Student: The target is a copper chaperone from Chitinophagaceae, possibly just one domain: MEILVFKTNLINTDHINHVKPVLNLHPLIIEWNVDLHDCDKILRVVAENIPAVEVEKILYDAGYVCEALK

The starting minibinder has 85 residues: NLEKEERKKAKEEFIKLYDEYLKLKPKLSEEKKEKFREKIFEYRKQFYFVVGDYEGGGKSPEEKVDYKEQIEIAKKMIKELKKLQ

In silico complex, binder last:
């Protein structure tokens, strides 16, 4: 089980509702949350053996920026 | 009950620290924000920000949040932010 953290451009509830179905249905993602108050719009993902680039691709395919933090 | 009141007080303390964090972080240049992110990477993984009705959205229920732990993480992050000012 891993915790991944990303900087995003998810800025409001409409964006959250847009990505929610794909994140909630992903078999390796256990839980996730977005800090819309943080200037980096932080996405936190708890998952089983998911590479950060797969989460980045999910957001990219939905039309958002997502960059794994190190 | 007493546990409910203790949790409410811890949440209120956390919210004050979180508000301070939110004010300090944007004041940094992008270069200093990058230094901050590197410094607090391990703490950021444990940092929960779900306040109220799951702000930011997602699946994490607020009931799981350990506010005493979050207070300590917020204090550490604020200390690092102040050093970078």
């Amino acid at each position: 089980m891993e915790i991944l953290v990303f900087k995003t451009n998810l800025i409001n509830t409409d964006h959250i509702n847009h990505v929610k179905p794909v994140l909630n249905l992903h078999p390796l993602i256990i839980e996730w949350n977005v800090d819309l108050h943080d200037c980096d719009k932080i996405l936190r993902v708890v998952a089983e053996n998911i590479p950060a680039v797969e989460v980045e691709k999910i957001l990219y395919d939905a039309g958002y920026v997502c960059e794994a933090l190190k | 009950n007493l546990e409910k009141e203790e949790r409410k007080k811890a949440k209120e303390e956390f919210i004050k620290l979180y508000d301070e964090y939110l004010k300090l972080k944007p004041k940094l240049s992008e270069e200093k924000k990058e230094k901050f992110r590197e410094k607090i990477f391990e703490y950021r993984k444990q940092f929960y920000f779900v306040v109220g009705d799951y702000e930011g959205g997602g699946k994490s229920p607020e009931e799981k949040v350990d506010y005493k732990e979050q207070i300590e993480i917020a204090k550490k992050m604020i200390k690092e932010l102040k050093k970078l000012q």

How does it sit?

Tutor: Its first helix lies against the target's acidic loop, D35 to D40. Its second crosses target strand residues I3, V5 and I42, and the following loop reaches target W32 and R44. All structures and binding outcomes here are computed predictions, not measurements.

Student: Binder Y18 hydrogen-bonds to target D35 and touches H37. Would binding be better or worse after Y to E at position 18?

Tutor: Far worse, apparently, with no reliable pose predicted. Glutamate removes the ring and probably repels the acidic loop.

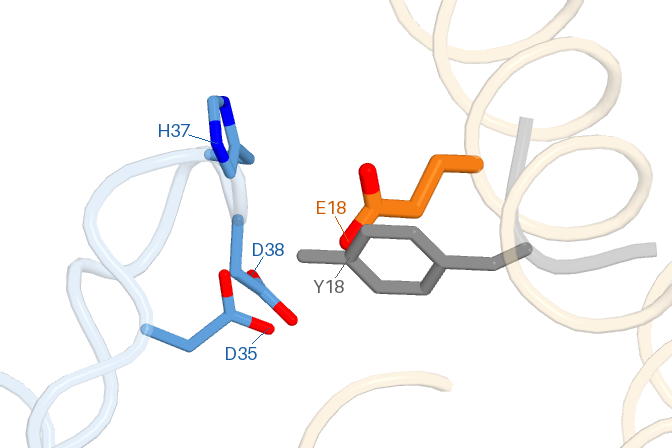
Y to E at position 18 on the earlier pose, with the old side chain gray, the new orange, and target D35, H37 and D38 blue. The close-ups each come from a single predicted structure, whose polar contacts are dashed; the discussion ignores those that don't recur across predictions.

Student: Binder P26 touches target C39, F41 meets L69 and K70, and S60 grazes E31 to N33. Do P to K at 26, F to V at 41 and S to E at 60 hurt?

Tutor: Yes, they hurt predicted binding. K26 only grazes target C39, V41 meets V5 and L69, and E60 sits against E31. Repulsion between those glutamates may contribute.

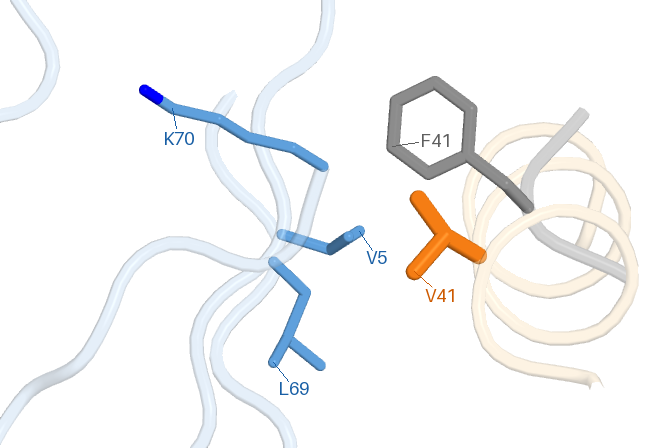
F to V at position 41, beside target V5, L69 and K70.

Student: Binder Y18 and F49 contact target D35, and binder R44 rests on V5 and I42. Up, down or flat for Y to F at 18, R to E at 44 and F to L at 49?

Tutor: Sharply down, with no dependable complex predicted. Losing a hydroxyl and adding negative charge near the aspartates are both plausible causes.

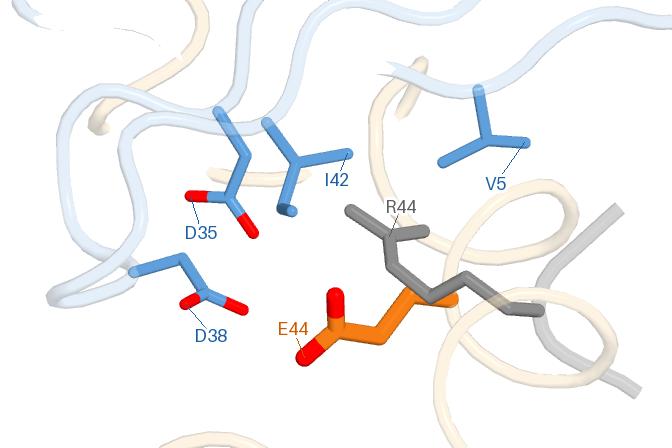
R to E at position 44 on the earlier pose, near target V5, D35, D38 and I42.

Student: Binder Y48 lies against target R44. Better or worse after Y to G at 48?

Tutor: Much worse in the prediction, which finds no convincing placement. Glycine probably sacrifices ring packing and loosens the loop.

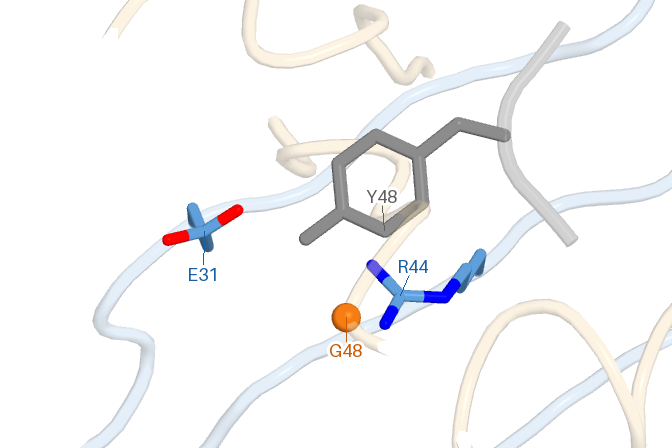
Y to G at position 48 on the earlier pose, near target E31 and R44.

Student: Binder L22 touches target H37, F49 meets D35, and S60 brushes E31. Do L to K at 22, F to I at 49 and S to T at 60 hurt?

Tutor: Yes, predicted binding suffers greatly. This candidate's pose is uncertain, so contacts cannot identify the cause.

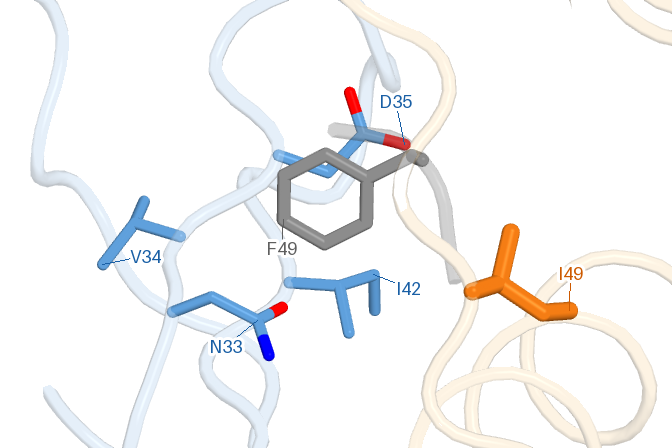
F to I at position 49 on the earlier pose, near target N33, D35 and I42.

Student: Binder R37 forms a salt bridge with target D40, F49 meets D35, and G56 grazes V34. Up, down or flat for R to K at 37, F to L at 49 and G to S at 56?

Tutor: Far down, with no trustworthy pose predicted. Charge is preserved, so side-chain shape or loop flexibility may matter.

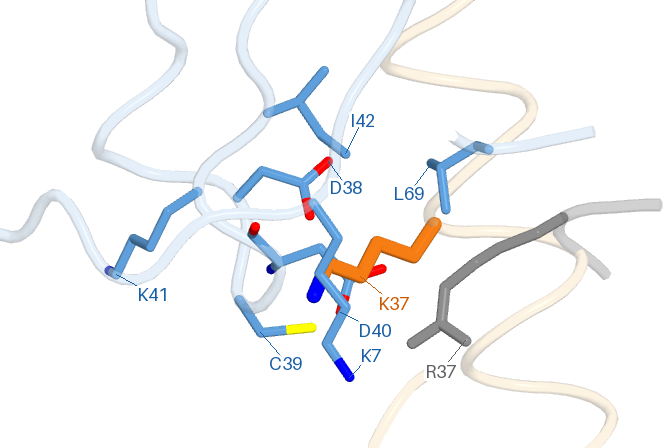
R to K at position 37 on the earlier pose, near target K7, D40 and L69.

Student: Binder K25 pairs with target D38 and D40, P26 touches C39, and K45 meets I3. Do K to V at 25, P to M at 26 and K to V at 45 hurt?

Tutor: Yes, severely, and the prediction settles on no clear pose. Lost salt bridges are one possible cause.

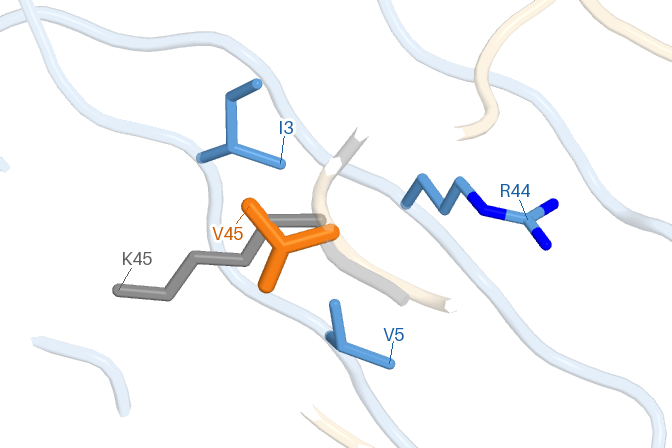
K to V at position 45, beside target I3, V5 and R44.

Student: Binder Y21 hydrogen-bonds to target D38. Better or worse after Y to N at 21?

Tutor: Worse, by prediction. N21 makes no lasting contact, and binder Y18 loses target H37. Asparagine is probably too short to reach.

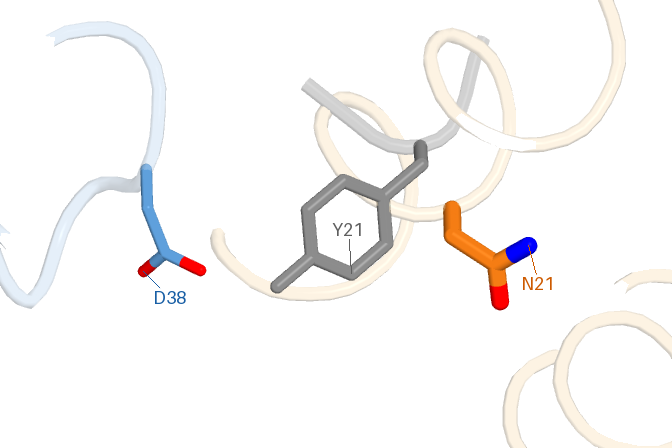
Y to N at position 21, beside target D38.

Student: Returning to binder Y48, against target R44, does Y to W at 48 hurt?

Tutor: No, it helps predicted binding, and this candidate becomes the current lead. W48 keeps target R44 and adds N33, perhaps through its broader ring. Binder K25 and R37 also gain packing against target D40.

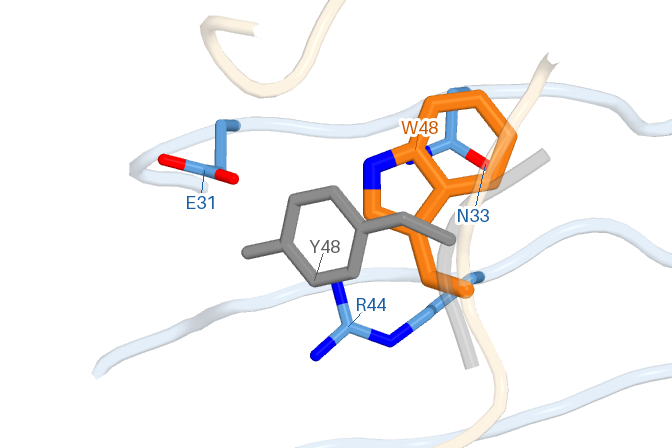
Y to W at position 48, beside target E31, N33 and R44.

Student: In the current lead, K45 touches target I3 and V5 and has a backbone hydrogen bond with target R44. Up, down or flat for K to A at 45?

Tutor: Down, as modelled. Alanine keeps that bond and I3 but loses V5, suggesting that lysine's long carbon chain supplies useful packing.

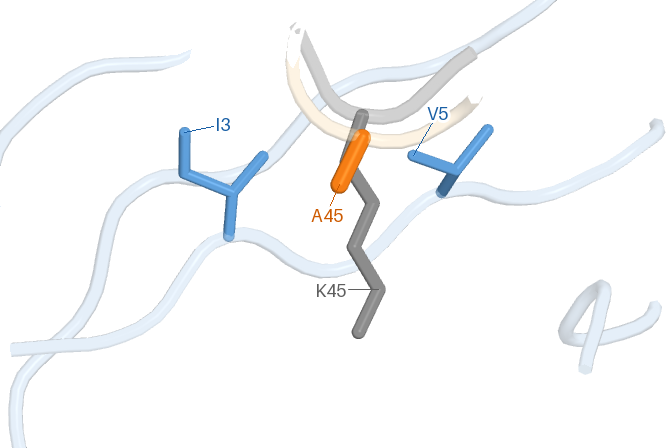
K to A at position 45, beside target I3 and V5.

Student: Binder R37 pairs with target D40 and touches K7 and L69. Better or worse after R to M at 37?

Tutor: Far worse, with no credible pose predicted. The salt bridge apparently outweighs any repulsion from target K7.

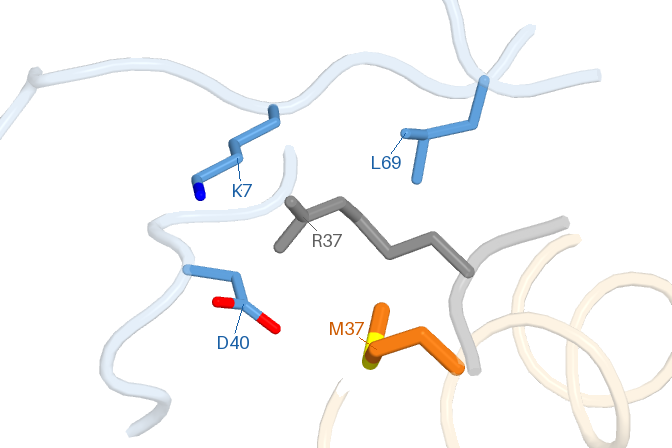
R to M at position 37, beside target K7, D40 and L69.

Student: Binder F41 touches target L69 and K70, V51 has no regular partner, and E55 meets L36. Do F to A at 41, V to Y at 51 and E to Q at 55 hurt?

Tutor: No, predicted binding improves, and all three join the current lead. A41 retains both contacts, Y51 makes a backbone hydrogen bond with target H37, and Q55 touches I16 and L36 while pairing backbones with V34. Broader loop contact may help, though no mutation is isolated.

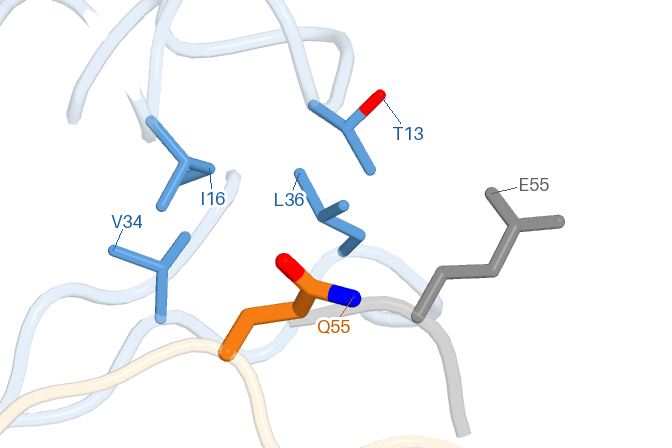
E to Q at position 55, with the old binder on the new pose, near target I16, V34 and L36.

Student: Binder E30 now only brushes target K7. Up, down or flat for E to Q at 30?

Tutor: Flat in the prediction, so the current lead stays. Q30 has no persistent contact, suggesting a peripheral position.

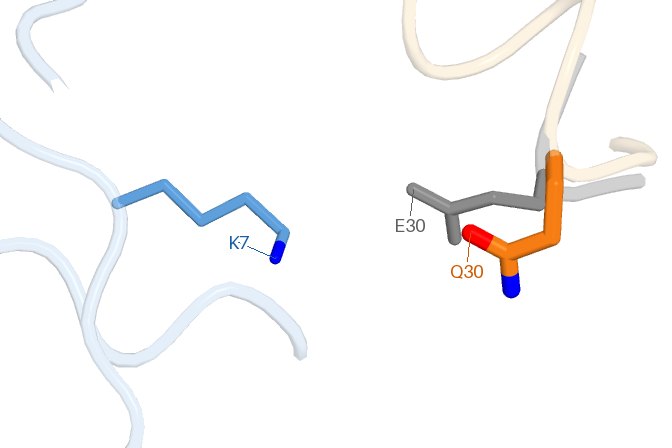
E to Q at position 30, beside target K7.

Student: Binder I40 grazes target L69, K45 contacts I3, V5 and R44, and K59 brushes E31. Better or worse after I to M at 40, K to A at 45 and K to R at 59?

Tutor: Worse, as computed. M40 loses contact, R59 still brushes target E31, and A45 keeps only I3. That fits the earlier alanine result, though the other mutations may contribute.

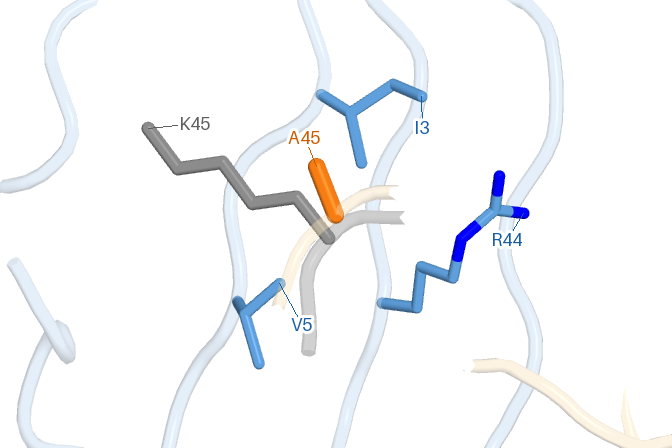
K to A at position 45, beside target I3, V5 and R44.

Student: Binder K25 bridges target D38 and D40 and touches C39. Does K to L at 25 hurt?

Tutor: Yes, predicted binding falls steeply. The binder shifts, and L25 retains only target C39. Hydrophobic packing apparently cannot replace those charge pairs.

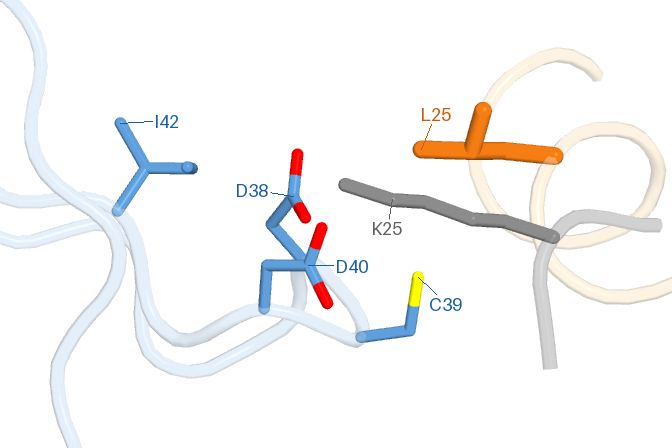
K to L at position 25, beside target D38, C39 and D40.

Student: Binder K33 grazes target C39, W48 meets R44, and Q55 contacts I16, V34 and L36. Up, down or flat for K to E at 33, W to K at 48 and Q to T at 55?

Tutor: Far down, by prediction. E33 has no stable partner, K48 puts positive charge against target R44, and T55 merely skims K20 and W32. Repulsion and lost packing may both count.

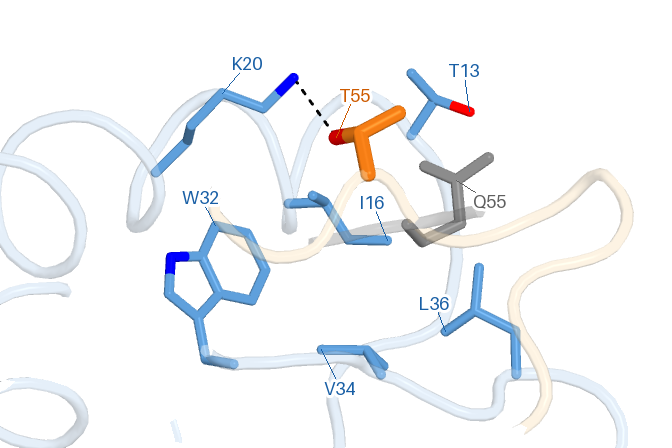
Q to T at position 55, near target I16, K20, W32, V34 and L36.

Student: Binder R37 pairs with target D40, K45 covers I3 and V5, and G58 grazes I30 and E31. Better or worse after R to M at 37, K to I at 45 and G to E at 58?

Tutor: Much worse, with no reliable complex predicted. Methionine at 37 was damaging alone and could explain this.

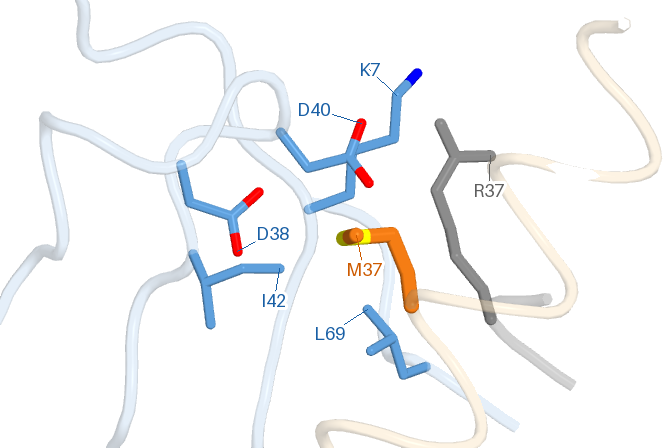
R to M at position 37 on the earlier pose, near target K7, D40 and L69.

Student: Binder E38 brushes target K70, W48 meets R44, and Y54 touches N33 and hydrogen-bonds to W32's backbone. Do E to R at 38, W to Y at 48 and Y to A at 54 hurt?

Tutor: No, they help predicted binding, making this the current lead. R38 still brushes target K70, Y48 keeps R44 and adds a backbone hydrogen bond with N33, and A54 meets L36. Binder Q55 loses its contacts, so the loop may have resettled, but the contacts don't clearly explain the gain.

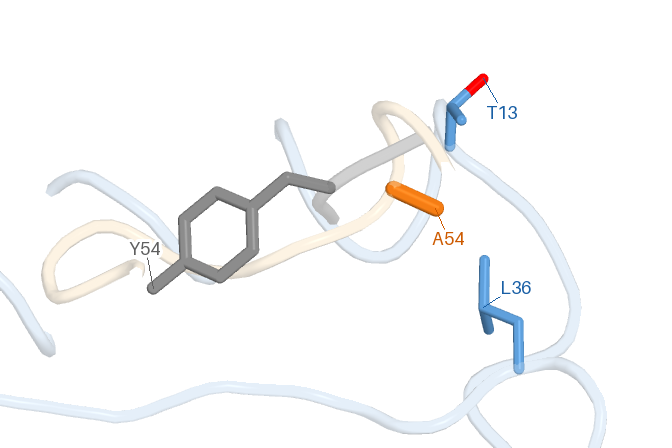
Y to A at position 54, with the old binder on the new pose, near target T13 and L36.

Student: Which design is best overall?

Tutor: That candidate, predicted to bind far better than the start: NLEKEERKKAKEEFIKLYDEYLKLKPKLSEEKKEKFRRKIAEYRKQFYFVYGDAQGGGKSPEEKVDYKEQIEIAKKMIKELKKLQ

It carries E to R at 38, F to A at 41, V to Y at 51, Y to A at 54 and E to Q at 55. Position 48 is tyrosine again.

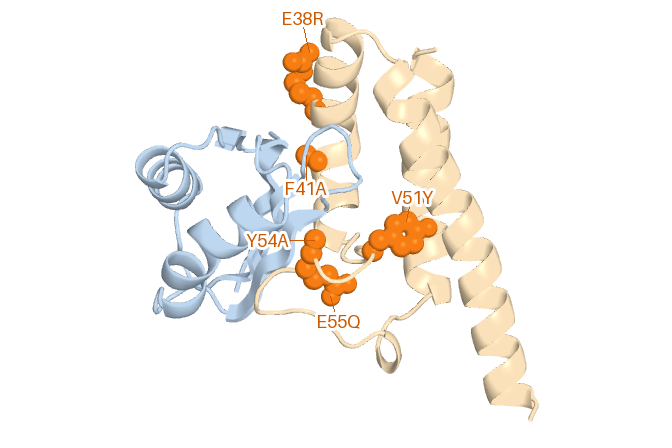
The final complex, with the target pale blue, the binder pale orange, and side chains that differ from the start as orange spheres.

Student: What does this target want from a binder?

Tutor: The predictions favor positive charges and hydrogen-bond donors facing its acidic loop: binder K25 for target D38 and D40, R37 for D40, and tyrosines at 18 and 21 for D35 and D38. They favor long side chains over the hydrophobic strand residues, as with binder K45 and probably binder R44, which also pairs with target D35 and D38. Position 48 suits tyrosine or tryptophan against target R44. Alanines at 41 and 54 and tyrosine at 51 are supported only in combinations.

They disfavor removing the salt bridges at 25 or 37, shortening 21, 45 or 48, and introducing acids beside the target's acids. Binder F49 is probably worth keeping too, since every candidate replacing it fares far worse, though always alongside other mutations.